Designing a minibinder against a ChrR-like cupin domain

A histidine sits in a loop of this target, with a second histidine two residues along and aromatic and aliphatic side chains on the strands nearby. The target is a ChrR-like cupin domain-containing protein from Pseudomonadota, and the binder is a helical miniprotein of 69 residues. Every structure and binding outcome here comes from computation, not measurement.

Target sequence: MMTAIDRQHSGSHRIDTTLNDWQETGSPGFWMKPIFKDSQTGVSTALMKIDPGAYTPDHAHDQLEEIYVLDGDFYDAEHSYGPGHYCQRAIGAMHEAGSKGGCTMLLMYRR

Starting binder: QPLTREEYERMAEALKREDPALYEAVREAQRRYSGRGLLAVMEEKFPDYADRFEAFNERHPGFSYFNLI

Backbone model:
């Protein structure tokens, strides 16, 4: 199993996430493939997959959250997001999320 | 066993009714400790509530399975 890229590596890096397995997140129907993690700042990038019908209740993050939809769609209380759509959540913004038909996305946390 | 929105709402309302203080601790966990499993957060950050949370989960199987993502 390939681990996420760590900030202490220099230069350019290539990974092929199609070679990695989806990892359980502990929330049924939410799966993750880590890509990058800066353990000092908590900045990170991962793929997330949401199974059809999965739902996560209201929560907030202590980092800026950015989401770019690759396939399928997900919803929150205000919008539905499909391929090519981008969602940004400010630090502390409470949100729920779910997907009726399933979804894959690029998930990023920034300072 | 994916948690549905309707299942969450029923269980959250039951928690609020049965143990309002525990409900507020769970809401605080939802606000502050995303990216982790709810049971693990309750055990580590809210230890005074951990036994009550586990007792609630015995009555309502499945509530502790979602992560705060």
């Amino acid at each position: 199993m390939m681990t996420a890229i760590d900030r202490q590596h220099s230069g350019s890096h290539r990974i092929d996430t199609t070679l990695n397995d989806w990892q359980e997140t502990g929330s049924p129907g939410f799966w993750m493939k880590p890509i990058f993690k800066d353990s000092q700042t908590g900045v990170s990038t991962a793929l997330m997959k949401i199974d059809p019908g999965a739902y996560t209740p209201d929560h907030a993050h202590d980092q800026l959250e950015e989401i770019y939809v690759l396939d399928g769609d997900f919803y929150d209380a205000e919008h539905s997001y499909g391929p090519g759509h981008y969602c940004q959540r400010a630090i502390g913004a409470m949100h729920e999320a779910g997907s009726k038909g399933g979804c894959t996305m690029l998930l990023m946390y920034r300072r | 066993q994916p948690l549905t929105r309707e299942e969450y709402e029923r269980m959250a309302e039951a928690l609020k009714r049965e143990d309002p203080a525990l409900y507020e601790a769970v809401r605080e966990a939802q606000r502050r400790y995303s990216g982790r499993g709810l049971l693990a957060v309750m055990e580590e950050k809210f230890p005074d509530y951990a036994d009550r949370f586990e007792a609630f989960n015995e009555r309502h199987p499945g509530f502790s399975y979602f992560n705060l993502i």

That histidine is the target's H59. In the starting model, the binder's first helix lies against the target's Y55 and P57, its second helix meets the loop carrying H59, and its C-terminal tail reaches toward the target's F30 and M48. Each candidate is compared with the working design, the best so far. Substitutions always refer to the binder.

What happens if the tail takes N67A and L68P? The pair is predicted to stabilize the complex greatly. Binder N67 lay against the target's G26 and S27; alanine instead meets F30, keeping the backbone hydrogen bond to T56. Binder L68 only grazed the target, whereas proline rests against T25 and M48 and bonds through its backbone to Y109. Near the other end, binder L3 gains a backbone pairing with the target's Y55. Proline may brace the tail in a useful shape, though neither substitution is tested alone. This becomes the working design.

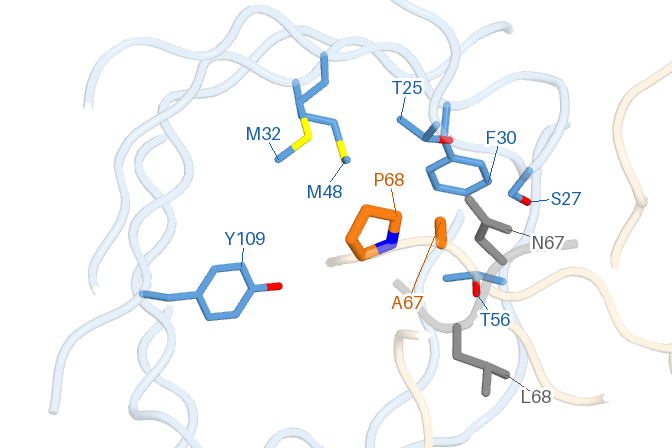
N67A and L68P near the target's T25, F30, M48, T56 and Y109, with old side chains gray, new ones orange and target residues blue. Dashes in these pictures mark polar contacts in a single prediction; the description keeps to bonds found in a majority of the models.

How do aromatic rings at both ends fare, with Q1F and I69Y? Predicted affinity is far lower. Binder Q1 only brushed the target's P28, but I69 sat in a hydrophobic pocket formed by the target's F30, M48, I67 and M105, its backbone bonded to H59, H61, H95 and Y109. The candidate cannot be placed reliably, so its contacts are unknown. Tyrosine may be too bulky for that pocket.

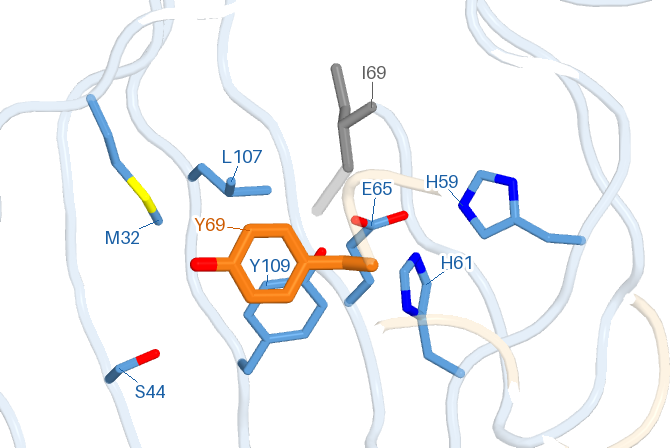
I69Y laid onto the earlier pose, near the target's H59, H61, L107 and Y109.

And if I69Y comes with T4L, A67Q and P68D? This set is predicted to destabilize the complex severely, and again no dependable pose emerges. Binder T4 had only a glancing contact, while A67 and P68 lay against the target's F30 and M48, respectively. Polar side chains would plausibly suit those greasy surfaces poorly, although the tyrosine is equally suspect.

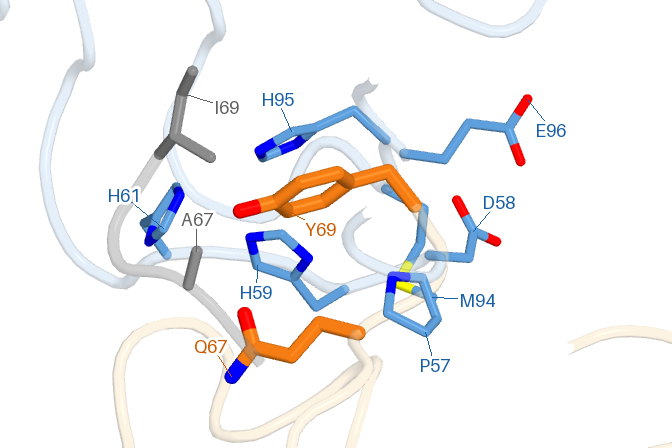
I69Y and A67Q laid onto the earlier pose, near the target's P57, H59, H61 and H95.

What about Y65T, A67Q, P68R and I69L? Predicted affinity falls a long way, and the binder's position becomes uncertain. The set removes the binder tyrosine that lay on the target's P28 and puts long polar side chains in place of the compact A67 and P68. Leucine preserves the last residue's hydrophobic character, but branches farther from the backbone than isoleucine and may fit differently.

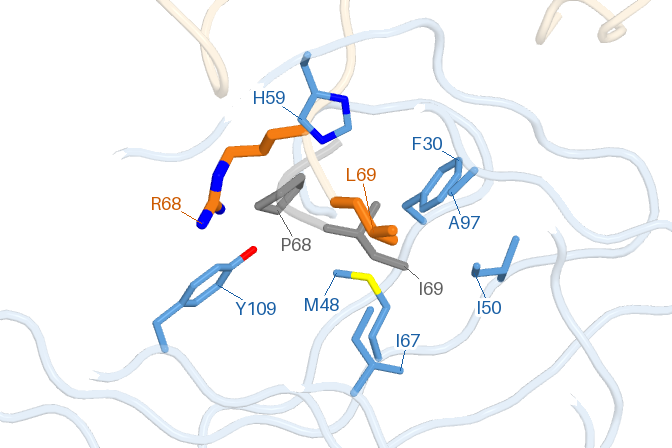
I69L and P68R near the target's F30, M48, H59 and Y109.

Suppose I69L is combined with T4N, Q30W and S34R instead? The result is a much lower predicted affinity, with no trustworthy pose. Binder Q30 had hydrogen-bonded to the backbone of the target's D58, and S34 sat against H59. Tryptophan and arginine could crowd that loop, but with the pocket residue also changed, the cause stays open.

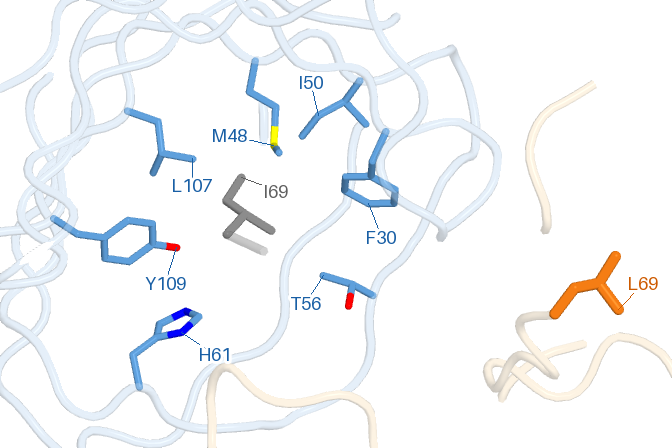
I69L laid onto the earlier pose, near the target's F30, M48, L107 and Y109.

What do Y8H, in the first helix, and S34D, just past the second, do? They are predicted to destabilize the complex strongly. Histidine still touches the target's Y55 and P57, as tyrosine did, but aspartate loses serine's contact with H59. Binder L3 also loses its hold on Y55 and P57. The smaller, more polar ring may support that corner less well, or the new charge may be unwelcome beside the histidine loop.

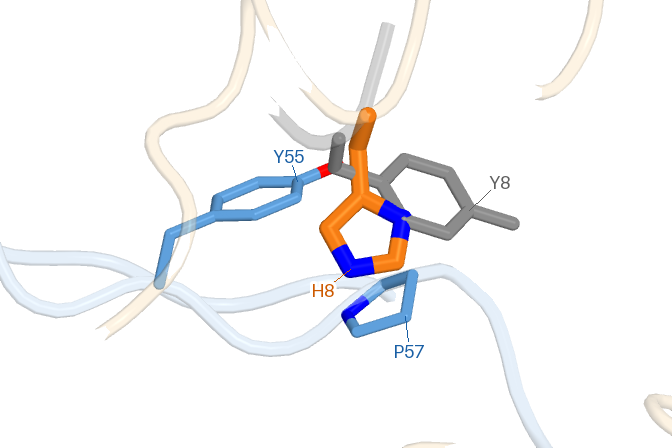
Y8H beside the target's Y55 and P57.

How does the binder respond to R5V and R27K, one in each of the first two helices? Its predicted affinity is far lower. Binder R5 lay against the target's Y55 and Y75 and formed a salt bridge with E96; valine keeps only Y55. Binder R27 paired with the target's D58, while lysine finds no lasting partner despite having the same charge. The lost salt bridges are a likely explanation, though their shares cannot be separated.

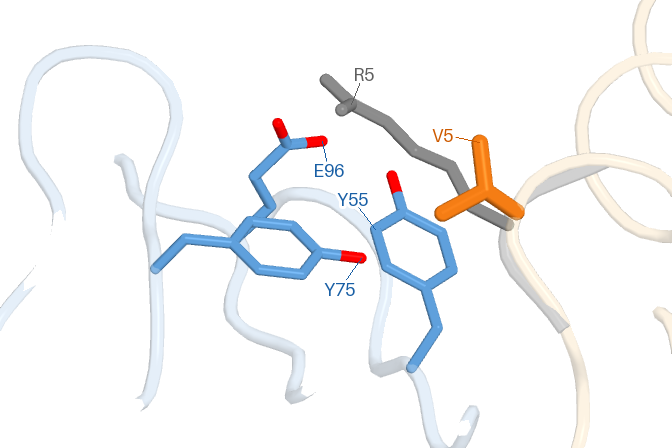
R5V with the target's Y55, Y75 and E96.

Back in the tail, what comes of A67Y and I69N? A large destabilization of the complex is predicted, and the pose is unresolved. A big ring replaces the methyl group that touched the target's F30, and an amide replaces the isoleucine in the pocket. Burying an amide without hydrogen-bond partners is generally costly, which may contribute here.

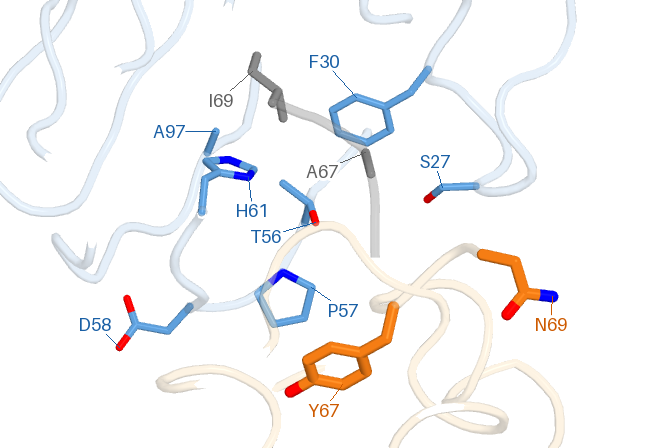
I69N and A67Y laid onto the earlier pose, near the target's F30, T56, H61 and A97.

What if those positions take A67N and I69T? Predicted affinity again drops sharply, with no reliable placement. Asparagine was present at binder position 67 in the starting design, which did have a modelled interface, so suspicion leans toward threonine. It branches like isoleucine, but would bring a hydroxyl toward the target's F30 and M48.

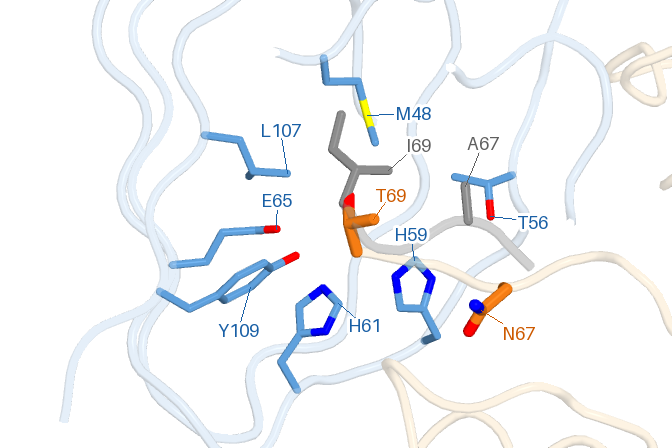
I69T and A67N laid onto the earlier pose, near the target's M48, T56, H59 and L107.

Where do P2I, Q30R, F66P and I69V lead? Together they are predicted to stabilize the complex. Isoleucine keeps proline's contacts with the target's P28, G29 and A54. Arginine gives up glutamine's hydrogen bond to D58 and lies along P57 and H59, which binder F66 used to touch, while the new P66 meets G26 and bonds through its backbone to S27. Valine sits against F30, M48 and L107, keeping only the H59 bond of isoleucine's backbone network.

Binder R27 loses its salt bridge, so that bridge is dispensable in this setting, and P68 shifts from the target's T25 and M48 toward T56. A second proline may stiffen the tail while valine keeps the pocket filled, but the gain belongs to the whole set. This is the new working design.

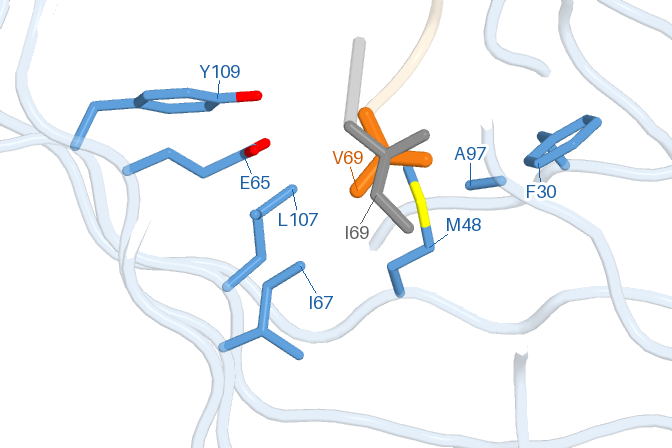
I69V among the target's F30, M48, A97 and L107.

What is the effect of A14T, in the first helix, with Y33Q, just after the second? Predicted affinity is lower. Neither original residue had a persistent target contact; threonine still has none, and glutamine only skims H59 and A60. Neighboring binder S34 gains hydrogen bonds to the target's D62 but leaves H59, and P68 leaves T56. The substitutions may act indirectly, through the binder's own shape.

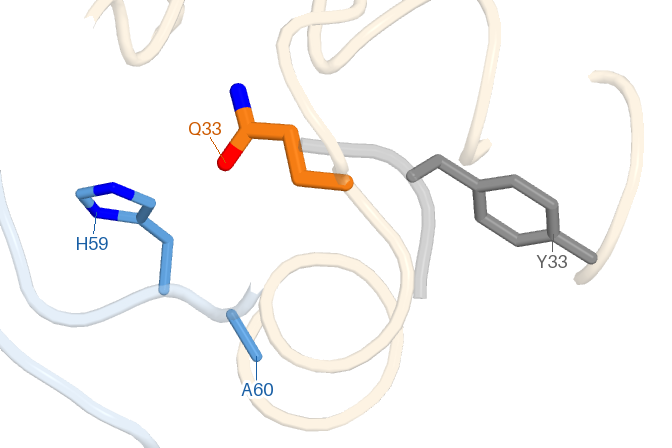
Y33Q near the target's H59 and A60.

And G37P with Y65N, both in loops? Predicted affinity is essentially unchanged. Binder position 37 stays clear of the target. Asparagine keeps tyrosine's contact with the target's S27 but not P28, and binder L3 slips off P57. The ring at position 65 therefore looks replaceable, at least in this pairing. The working design stays as it is.

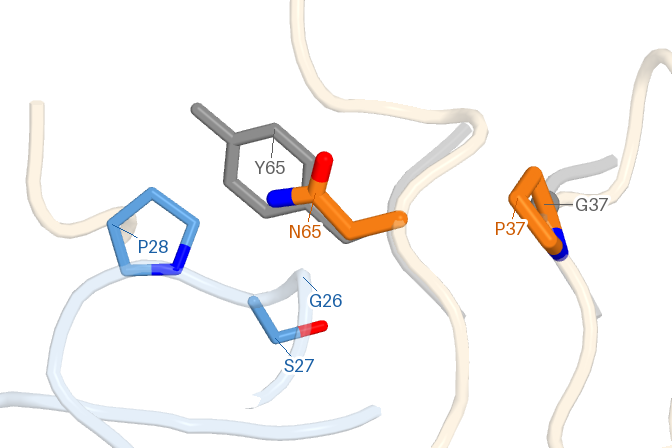
Y65N and G37P, with the target's G26, S27 and P28.

How does the complex take S34L, A67T, P68F and V69I? They are predicted to destabilize it greatly. Leucine touches the target's A60 but loses serine's hydrogen bond there and its contact with H59. The last three binder residues, previously against H59, F30 and the pocket, all lose steady contact. Isoleucine occupied that pocket in earlier designs, so the altered residues leading up to it, perhaps the loss of proline, are the likelier cause.

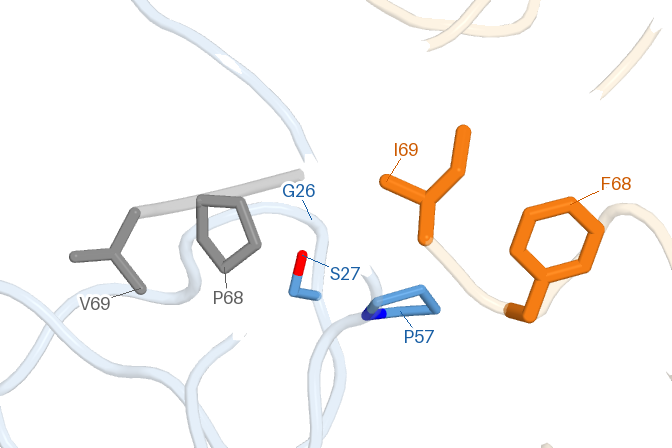
V69I and P68F, with the old binder laid onto the new pose, near the target's G26, S27 and P57.

What follows from I2R, R31N, Y65Q and P66Y? Predicted affinity is much lower. Arginine adds a hydrogen bond to the backbone of the target's P52 but loses G29, and asparagine still touches M94. Glutamine keeps P28 but loses S27. Tyrosine retains proline's backbone bond to S27 without touching G26, and binder P68 leaves T56. These modest shifts do not readily explain so large a drop, though a looser tail could contribute.

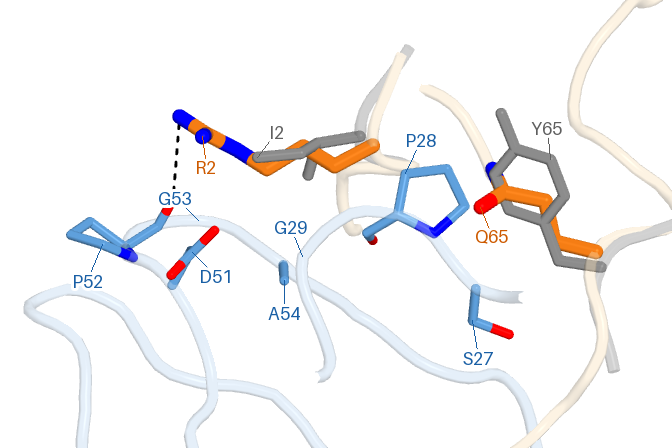
I2R and Y65Q near the target's S27, P28, P52 and A54.

Now consider E28A, A40D and K45R in the helices, with A67N in the tail: what changes? The complex is predicted to be destabilized. The helix positions have no steady target contact before or after. Asparagine keeps alanine's contact with the target's H59 and adds hydrogen bonds to T56 and the backbone of P57. The contacts do not explain the loss; the new bonds may fail to repay the cost of shedding water, or the helices may be disturbed.

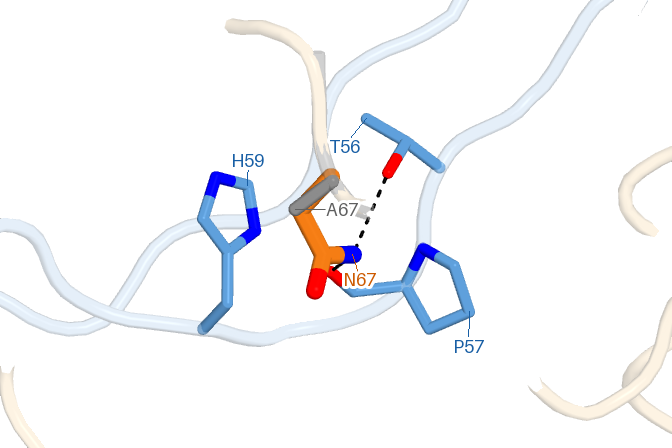
A67N beside the target's T56, P57 and H59.

What if A67N is joined by L3Y, S34V and P68Q? Predicted affinity is lower here too. Asparagine makes the same new bonds, and glutamine reaches more of the target than proline did, adding T25 and M48 and hydrogen-bonding to S27. But tyrosine loses leucine's backbone pairing with Y55 and its contact with P57, valine loses serine's bond to A60, and binder V69 shifts from L107 toward A97. A busier interface need not be a more stable one.

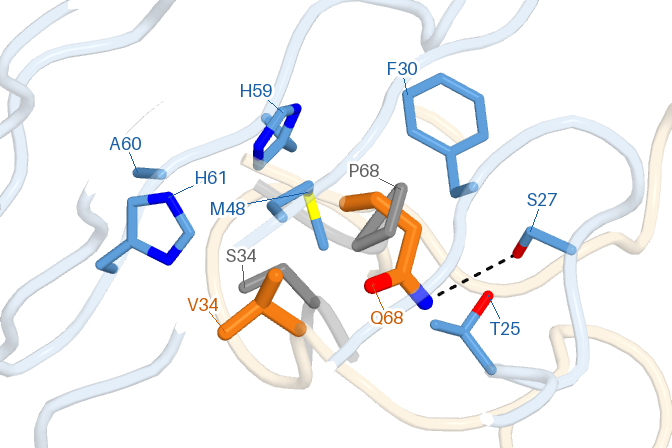
P68Q and S34V near the target's S27, F30, M48, H59 and A60.

What do L3D, Y8V, P66Y and V69H bring? They are predicted to destabilize the complex heavily, and the binder shifts. Aspartate keeps the backbone pairing with the target's Y55 but loses P57, while valine still touches both. Tyrosine loses proline's contacts with G26 and S27, and histidine lies outside the pocket, against G26 and P28. Losing the tail's hydrophobic anchor probably matters.

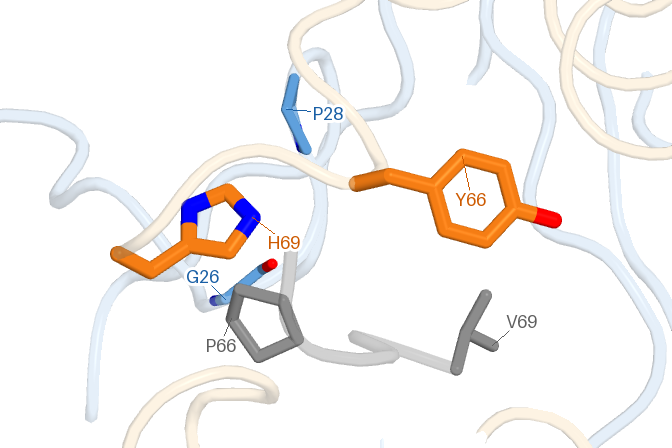
V69H and P66Y, with the old binder laid onto the new pose, near the target's G26 and P28.

The best design overall is thus the one carrying N67A and L68P together with P2I, Q30R, F66P and I69V. Its modelled interface is confident, and its predicted affinity is far higher than that of the starting binder.

Final binder: QILTREEYERMAEALKREDPALYEAVREARRRYSGRGLLAVMEEKFPDYADRFEAFNERHPGFSYPAPV

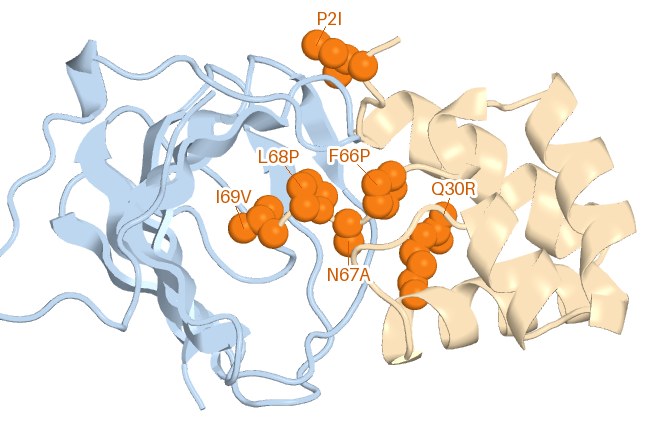
The final complex, with the target pale blue, the binder pale orange and side chains that differ from the start as orange spheres.

So what does this target want? The predictions favor a compact, branched hydrocarbon at binder position 69, valine or isoleucine, against the target's F30 and M48, with its backbone bonded to H59. They favor a tail of proline, alanine and proline at positions 66 to 68 leading into that pocket. At the other end, they favor hydrophobic residues at binder positions 2 and 3, tyrosine at 8 against the target's Y55 and P57, and arginine at 5 to pair with E96. Beside the target's H59 loop, they favor arginine at binder position 30 and a small serine at 34, while position 65 appears more permissive.

The predictions disfavor aromatic or polar residues at position 69, replacing the tail's prolines, and giving up that compact tail for extra hydrogen bonds. Because every candidate changes several residues at once, these preferences are inferred from combinations.